# Reading a helical minibinder against a tRNA-binding protein

The surface in question belongs to a tRNA-binding protein from Alphaproteobacteria, and the binder covers one continuous patch of it, made of strand ends, loops and the start of a helix.

Target sequence: MSKDQIVYDDFAKIEIRIGRVVSVLPFERARNPSYKVEVDFGTFGRKWSSAQITSYAADELVGRLVSCVINMPPRNIAGFQSEILILGARNAAGEVKVLSPTQDVEIGGEVF

At one side of the patch lay Leu25, Pro26 and Tyr35, a mostly nonpolar area. Beside it ran a loop of mixed character: Glu28 was negative, Arg29 and Arg31 were positive, and Asn32, Pro33 and Ser34 followed. A second loop contributed Thr54, Tyr56 and Ala57. At the far side, Ala58, Asp59 and Val62 offered a small greasy area with one negative charge.

The binder was an 80-residue minibinder that met this patch with two helices.

Starting sequence: SRLERLEEILKELYEALEELYDDIEEMEEEAEQGLIDFKSGSKEEIEEYFILRKNYIFFYKQYQRTLKKYKKAAYYYYYQ

This is the structural model for those sequences.
Amino acid sequence: MSKDQIVYDDFAKIEIRIGRVVSVLPFERARNPSYKVEVDFGTFGRKWSSAQITSYAADELVGRLVSCVINMPPRNIAGFQSEILILGARNAAGEVKVLSPTQDVEIGGEVF
Amino acid sequence: SRLERLEEILKELYEALEELYDDIEEMEEEAEQGLIDFKSGSKEEIEEYFILRKNYIFFYKQYQRTLKKYKKAAYYYYYQ
């Protein structure tokens, strides 16, 4: 179902930035297989996420650019403080795929 | 380097698998020695047990695949 219409100011409240994955750790106690992912946003620092992006092997994620929401309160996921939301979309097989720029962009650059 | 990245990933997978194995084994020993409480709190323990088993199986498979990548990369590095 389509979501309700919003105004530009609603979108403008969401801080979405490009970061680079620098660490990918197994998340042993997550309800479904997941990683603890550290993302570098340059001058905005490094932040951690719990993410079910396990259709990638860990070596396929390290170094990859990802789009993240960075201005939400942390969530406690099975005892882990997940600070950011790594944005994704599902493919035809239902696997979550991350959203990356197709060309080079600045680390920490805002998505608009 | 690729070899160093694969080594680090293998180390983290191995440590996670070791922790999962130890926790699973501890729960299995407790189950063997304890009384079964059919109607209280045991649902959460059963769910935790199966979560650990599911994660162990998943990361064990990833460890094996990553080890294969590592062995291939190591052969190329040392014998080229």

In helix 1, Leu6 and Ile9 sat by Asp59, Leu13 and Ala16 by Pro26, and Asp23 paired with Arg29. In helix 2, Lys54, Asn55, Phe58, Phe59 and Gln62 crossed the loops, while Lys69 paired with Asp59.

Nothing here was measured: the structures are computed, and each binding change reflects how a structure prediction model rated that variant's interface. Each design was compared with the parent sequence, meaning the best one so far.

## Leucine 6 to arginine, glutamate 12 to tyrosine, leucine 52 to glutamate, lysine 54 to leucine

With these four mutations together, predicted affinity fell sharply, and the parent sequence stayed in place. Before the change, Leu6 touched target Asp59, Glu12 lay against Leu25, and Leu52 only grazed Glu28 and Arg29. Lys54 did the most, with hydrogen bonds to Asn32 and the backbone of Arg31 and contact with Pro33. The model found no reliable placement for the new binder, so its contacts can't be read. Leucine 54 could not have kept the side-chain hydrogen bonds, which may be part of the loss, but the four effects can't be separated.

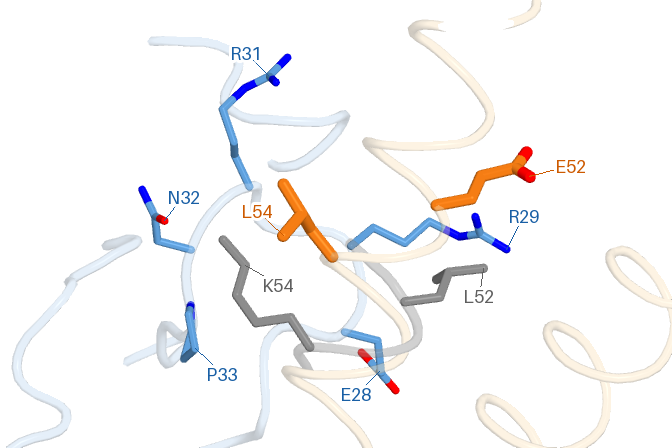
Lysine 54 to leucine and leucine 52 to glutamate, laid onto the earlier design's pose, near target Glu28, Arg29, Arg31, Asn32 and Pro33; old side chains are gray, new ones orange and target residues blue. Here and below, any dashes link polar atoms that lie close in one sampled model; only those that persist from model to model count as bonds in the text.

## Leucine 13 to tyrosine, glutamate 48 to lysine, phenylalanine 58 to methionine, phenylalanine 59 to valine

This combination was also predicted to destabilize the complex by a large margin, and it was not carried forward. In the parent sequence, Leu13 and Phe59 both covered target Pro26, Phe59 also reached Tyr35, Phe58 sat on Pro33 and Thr54, and Glu48 paired with Arg29. Again the model gave no trustworthy pose. One plausible contributor was charge, since lysine 48 would put a positive group where a negative one had faced Arg29. The design doesn't show which mutation mattered most.

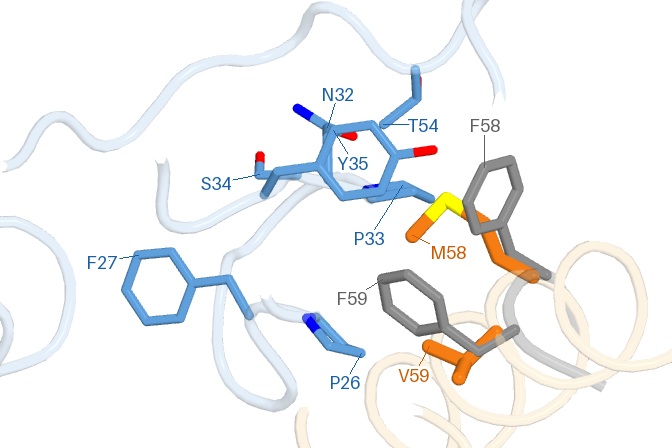
Phenylalanine 59 to valine and phenylalanine 58 to methionine, laid onto the earlier design's pose, near target Pro26, Phe27, Asn32, Pro33, Ser34, Tyr35 and Thr54.

## Phenylalanine 59 to methionine

Made alone, this mutation weakened the modelled interaction greatly, so the parent sequence was kept. Phe59 had rested on target Pro26 and Tyr35. Met59 held on to Pro26 and added Phe27 and Glu28, but lost Tyr35. Nearby, Glu12 moved onto Pro26, Phe58 onto Tyr35 and Arg65 onto Ala57. Contacts were therefore rearranged more than removed. The likeliest reading is that this spot favors a flat aromatic ring over a flexible, nonaromatic chain.

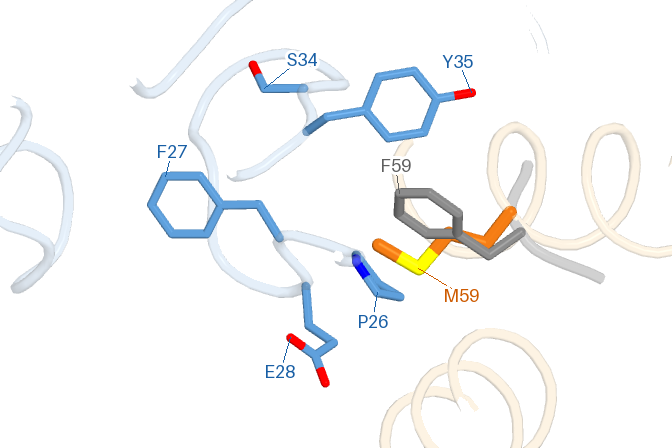
Phenylalanine 59 to methionine, near target Pro26, Phe27, Glu28, Ser34 and Tyr35.

## Arginine 5 to leucine

Here predicted affinity rose, and this design became the new parent sequence. Arg5, in helix 1, had only brushed target Val62. Leu5 settled against both Val62 and Asp59, and Arg2, one turn earlier, gained a salt bridge with Asp59. A nonpolar side chain probably suits Val62 better than a charged one does. Because this was a single mutation, the gain belongs to it, including whatever came from the shift at Arg2.

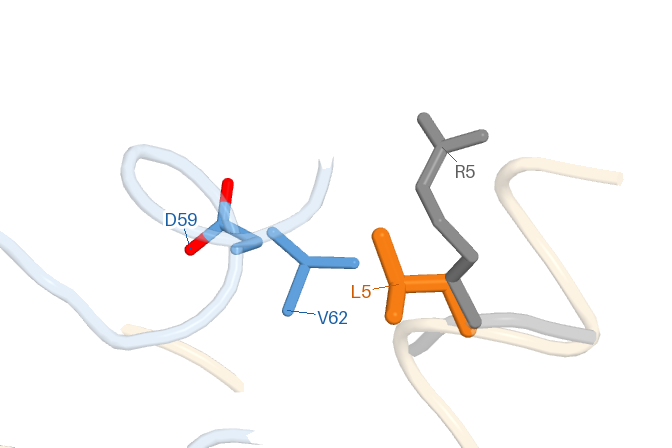
Arginine 5 to leucine, near target Asp59 and Val62.

## Glutamate 12 to serine, leucine 13 to tyrosine, phenylalanine 59 to tryptophan, glutamine 62 to lysine

The modelled interaction got stronger again, and all four mutations were carried forward. Trp59 kept target Pro26 and Tyr35, gave up Phe27, and added Glu28, Ser34 and Thr54. Lys62 replaced glutamine's loose contacts with hydrogen bonds to Tyr35 and the backbone of Thr54 and Tyr56. Tyr13 made firmer contact with Pro26, while Ser12 kept only a light touch there and on Leu25.

There were costs: Glu48 lost its salt bridge with Arg29, and Lys54 lost Asn32 and Pro33. The larger aromatic surface of tryptophan may have helped, but the gain belongs to the group.

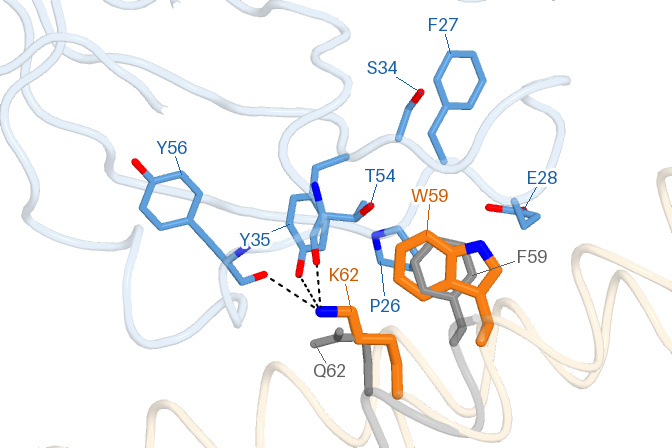
Phenylalanine 59 to tryptophan and glutamine 62 to lysine, near target Pro26, Phe27, Glu28, Ser34, Tyr35, Thr54 and Tyr56.

## Aspartate 23 to threonine, isoleucine 51 to leucine, lysine 54 to tyrosine, tryptophan 59 to threonine

Predicted affinity dropped severely, and the parent sequence stood. The clearest change was at position 59, where Trp59 had touched five target residues and Thr59 held none steadily. Thr23 lost the salt bridge with Arg29, although Glu48 regained one with that same arginine. Tyr54 exchanged a hydrogen bond to the backbone of Arg31 for contact with Pro33, and Leu51 stayed on Arg31. Threonine is probably too small to replace tryptophan, though the other three mutations may have contributed.

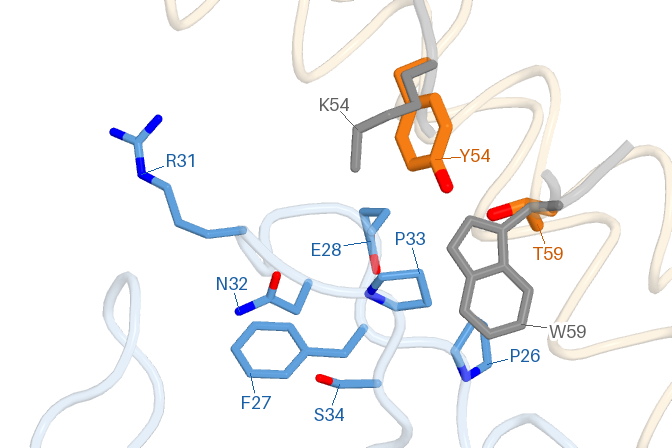
Tryptophan 59 to threonine and lysine 54 to tyrosine, near target Pro26, Phe27, Glu28, Arg31, Asn32, Pro33 and Ser34.

## Isoleucine 51 to threonine

This mutation left the prediction about where it was, and the parent sequence was retained. Ile51, in helix 2, had rested on target Arg31. The smaller, more polar Thr51 made only faint contact with Arg31 and Ala30. The model apparently gave little weight to the greasy contact that was lost.

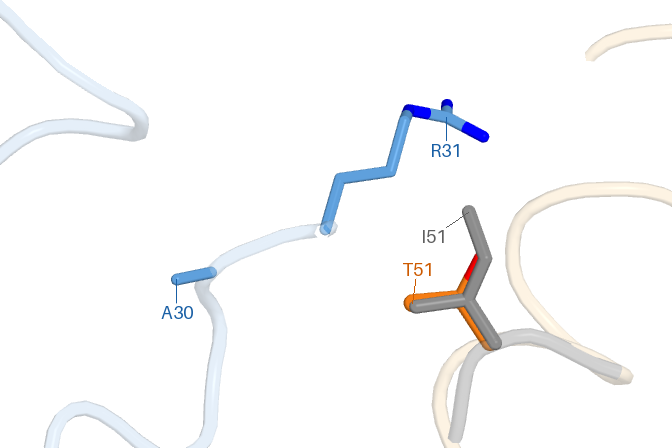
Isoleucine 51 to threonine, near target Ala30 and Arg31.

## Glutamate 19 to aspartate

No real change in binding was predicted, so the parent sequence carried on. Glu19 had placed its negative charge near target Glu28, an unfavorable pairing. Asp19 is shorter but carries the same charge, and it stayed close to Glu28. The unchanged charge probably explains the unchanged prediction.

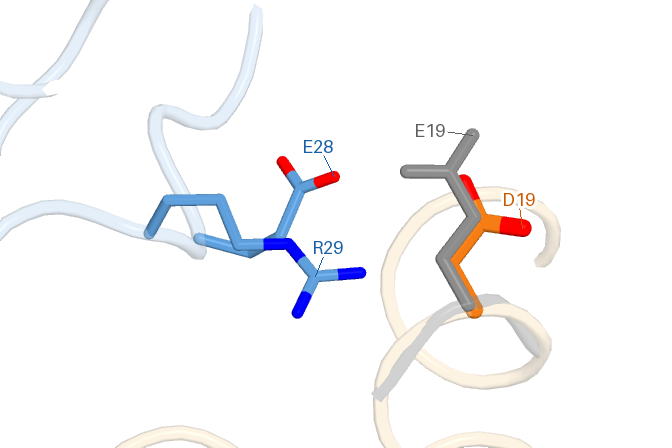
Glutamate 19 to aspartate, near target Glu28 and Arg29.

## Aspartate 23 to alanine

Predicted affinity held steady here too, and the mutation was not adopted. Asp23 had formed a salt bridge with target Arg29, whereas Ala23, with no charge, merely skimmed it. On paper a salt bridge looks valuable, yet the model barely registered its loss. One possible reason is that this pair contributed little to the predicted interface.

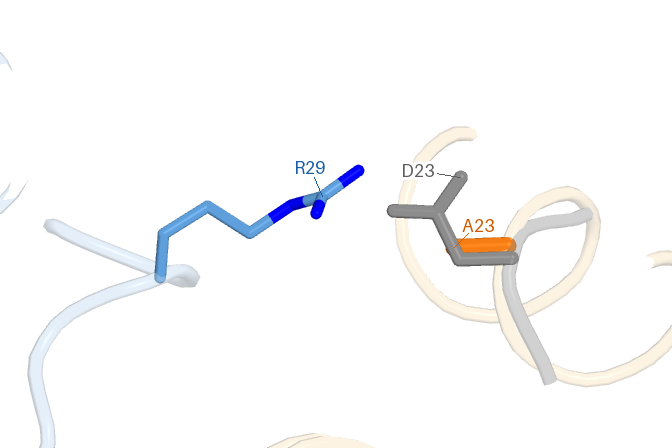
Aspartate 23 to alanine, near target Arg29.

## Alanine 16 to asparagine, leucine 20 to histidine, asparagine 55 to glycine, tryptophan 59 to glutamine

Together these mutations were expected to hurt binding badly, and the parent sequence remained. Ala16 had sat against target Pro26 and Glu28, and Leu20 against Glu28. Asn55 had bonded to the backbone of Glu28 and Ala30, and Trp59 had spanned five residues. The model could not place the new binder with confidence. Glycine has no side chain to renew the hydrogen bonds of Asn55, a likely loss, but the blame can't be divided among the four.

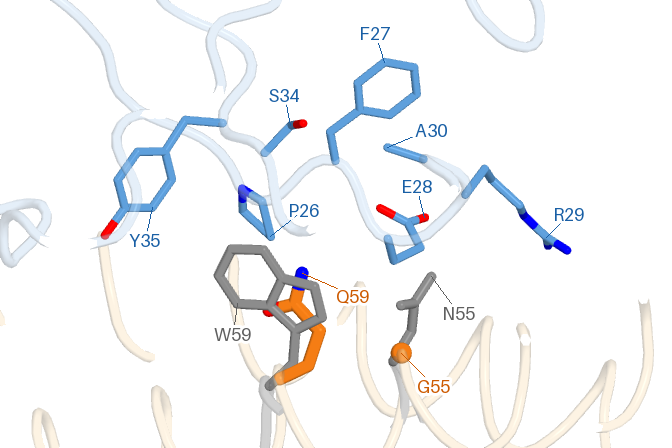
Tryptophan 59 to glutamine and asparagine 55 to glycine, laid onto the earlier design's pose, near target Pro26, Phe27, Glu28, Arg29, Ala30, Ser34 and Tyr35.

## Arginine 2 to glutamate, leucine 6 to isoleucine, isoleucine 9 to tyrosine, lysine 69 to leucine

This design was predicted to destabilize the complex strongly, and it went no further. Arg2 and Lys69 had both paired with target Asp59. Neither Glu2 nor Leu69 held any steady contact, and Ile6 also came away from Asp59. Tyr9 kept Ala58 and Asp59, but Leu5 lost Asp59 and Val62, and Trp59 lost Ser34. Removing two positive charges from around a negative residue probably weakened this end, though the changes at positions 6 and 9 came along with it.

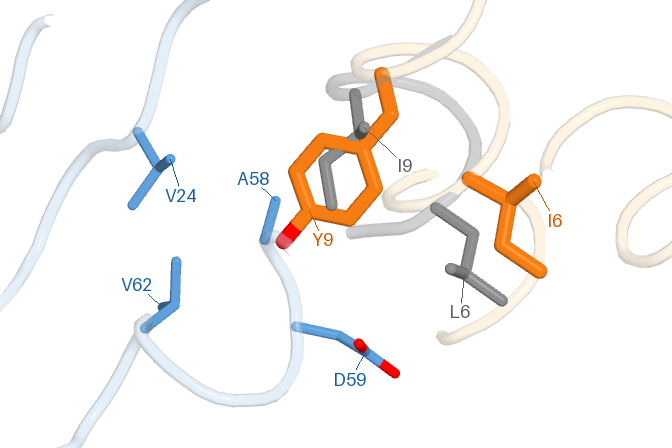
Isoleucine 9 to tyrosine and leucine 6 to isoleucine, near target Val24, Ala58, Asp59 and Val62.

## Glutamate 45 to aspartate

The model saw essentially no difference, and the parent sequence was unchanged. Residue 45, in helix 2, had no steady contact with the target either before or after. A mutation that keeps the charge, at a position away from the interface, would be expected to do little.

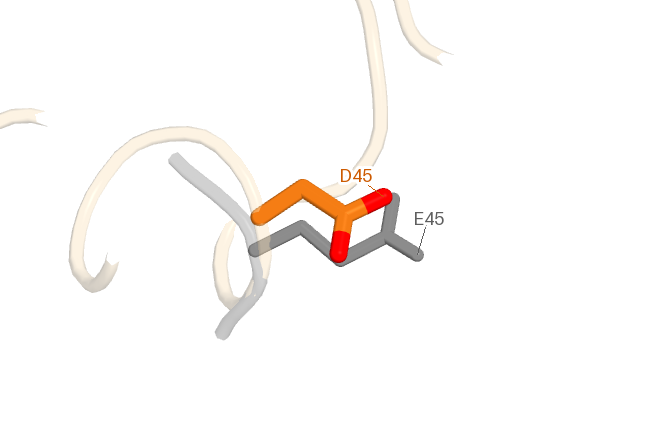
Glutamate 45 to aspartate, with no target residue close enough to be drawn.

## Lysine 62 to phenylalanine

Predicted binding stayed level, so lysine was kept. Lys62 had bonded to target Tyr35 and to the backbone of Thr54 and Tyr56. Phe62 lost all of those hydrogen bonds and kept only its contact with Thr54, while Trp59 let go of Glu28. The contacts alone would suggest a loss, and they don't explain why none was predicted.

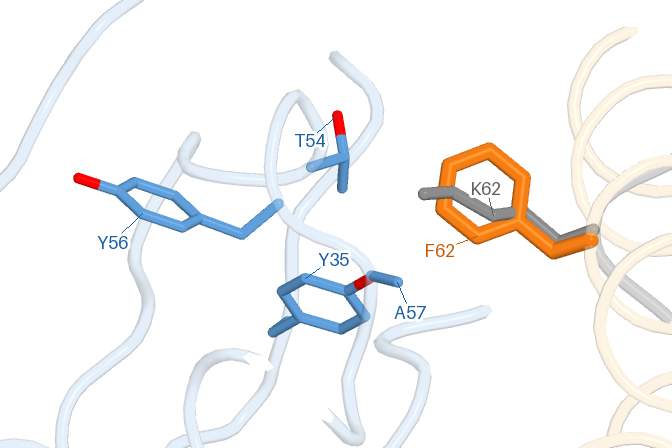
Lysine 62 to phenylalanine, near target Tyr35, Thr54, Tyr56 and Ala57.

## Glutamate 19 to leucine

Once more the modelled interaction was about as strong as before, and the parent sequence stayed. Leu19 removed the negative charge facing target Glu28 and touched that residue only lightly. Meanwhile Ala16 and Trp59 both lost contact with Glu28. Relief from the like charges may have been offset by those losses.

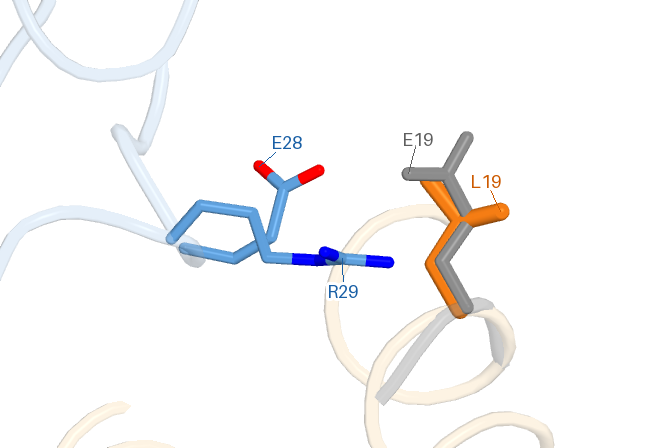
Glutamate 19 to leucine, near target Glu28 and Arg29.

## Arginine 2 to tyrosine, serine 12 to glutamine, glutamate 19 to aspartate, lysine 54 to arginine

Taken together, these four mutations brought no meaningful change in predicted affinity, and none was carried forward. Tyr2 replaced the salt bridge to target Asp59 with a hydrogen bond and direct contact. Gln12 lay more firmly on Leu25 and Pro26, and Asp19 still faced Glu28. Arg54 kept the hydrogen bond to the backbone of Arg31 and added Pro33. The new contacts looked richer but earned no predicted gain, and small effects may have cancelled.

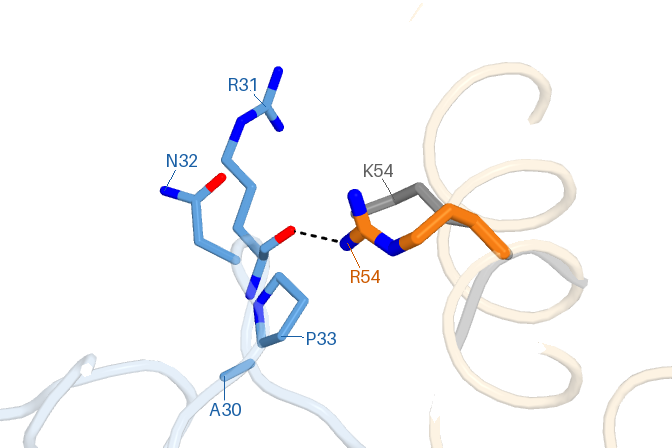
Lysine 54 to arginine, near target Ala30, Arg31, Asn32 and Pro33.

## Leucine 5 to isoleucine, leucine 6 to glutamate, tyrosine 13 to methionine, isoleucine 51 to methionine

The combination was expected to weaken binding, and the parent sequence held its place. Ile5 kept target Val62 but lost Asp59. Glu6 brought a negative charge close to Asp59, where leucine had made contact. Met13 still covered Pro26, Met51 touched its surroundings only loosely, and Lys62 lost its bond to Tyr35. Repulsion between Glu6 and Asp59 is a reasonable suspect, but it was not tested alone.

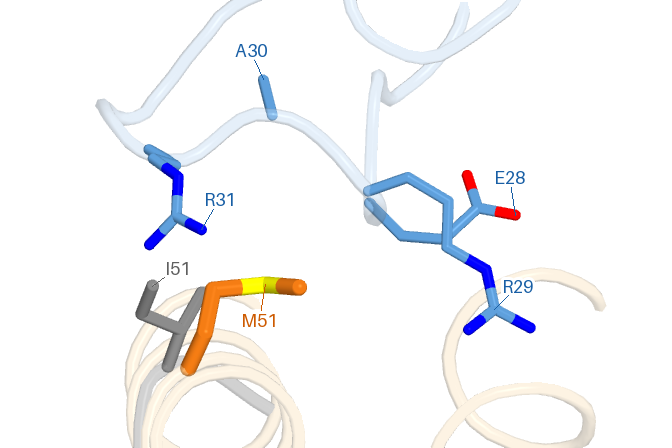
Isoleucine 51 to methionine, near target Glu28, Arg29, Ala30 and Arg31.

## Arginine 2 to lysine, isoleucine 9 to valine, glutamate 47 to alanine, phenylalanine 58 to tyrosine

Predicted affinity fell, and the parent sequence was kept. Lys2 preserved the salt bridge with target Asp59, and Tyr58 kept Pro33 and Thr54 while adding a hydrogen bond to Thr54. On the other side, Val9 retained Ala58 but lost Asp59, Ala47 gave up a faint contact with Arg31, and Trp59 lost Glu28. Valine's smaller size may account for its reduced reach, but these modest losses don't clearly explain the result.

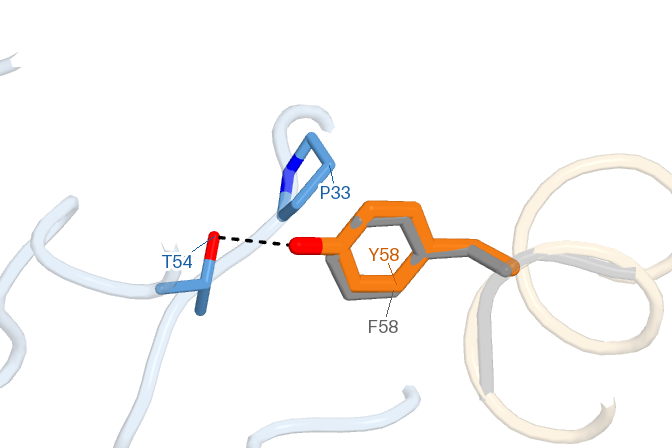
Phenylalanine 58 to tyrosine, near target Pro33 and Thr54.

## Serine 12 to aspartate, alanine 16 to asparagine, aspartate 23 to tyrosine, asparagine 55 to aspartate

These mutations together were predicted to cost a great deal of binding, and the parent sequence remained. Ser12 had lightly touched target Leu25 and Pro26, Ala16 had contacted Pro26 and Glu28, Asp23 had paired with Arg29, and Asn55 had bonded to the backbone of Glu28 and Ala30. No dependable pose emerged. Aspartate 55 would add a negative charge near Glu28, a possible problem, but the four mutations can't be told apart.

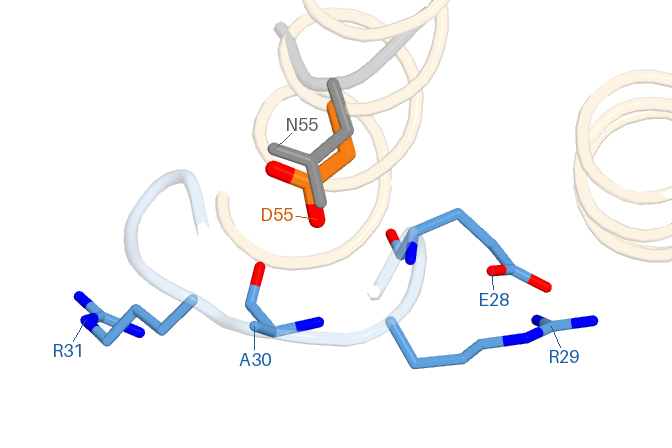
Asparagine 55 to aspartate, laid onto the earlier design's pose, near target Glu28, Arg29, Ala30 and Arg31.

## The sequence that remained

The overall best was the design with serine 12, tyrosine 13, tryptophan 59 and lysine 62, built on leucine 5. Its predicted affinity was far above that of the starting sequence, and its modelled interface was confident.

Final sequence: SRLELLEEILKSYYEALEELYDDIEEMEEEAEQGLIDFKSGSKEEIEEYFILRKNYIFWYKKYQRTLKKYKKAAYYYYYQ

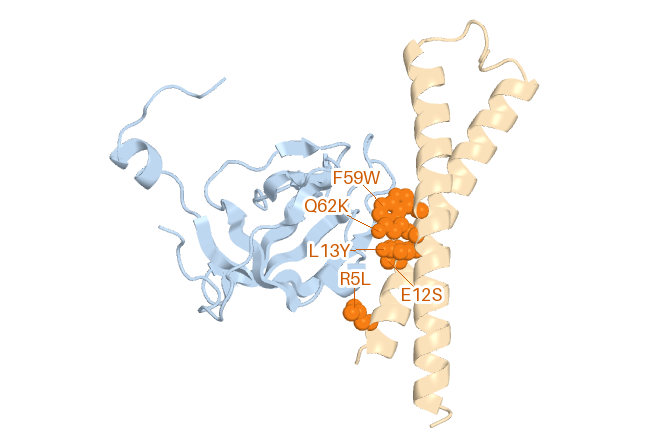
The whole final complex, with the target pale blue, the binder pale orange and the side chains that differ from the start shown as orange spheres.

## What this target wants from a binder

The predictions favored a large aromatic side chain at binder position 59, over target Pro26 and Tyr35. Methionine failed there alone, tryptophan came in with a gain, and valine, threonine and glutamine appeared only in designs that fell far behind.

Near Val62, leucine at position 5 was the best-supported choice, since it helped by itself. Around Asp59, positive or hydrogen-bonding side chains at position 2 looked sensible, as did lysine 69. Negative charges at positions 2 and 6 appeared only in losing groups and are best avoided.

Along the loop, the predictions favored keeping asparagine 55 and a long, positive side chain at position 54, and keeping alanine 16 small. Their replacements were tested only in company, so that advice is tentative. Lysine 62 arrived with a gain, yet phenylalanine did as well there, so its hydrogen bonds seem optional.

Positions 19, 23 and 51 tolerated single mutations, which makes them places to adjust other properties. The broader lesson is that a lost salt bridge or a new hydrogen bond did not reliably forecast the predicted outcome. Where mutations came in groups, testing them singly would be the next step.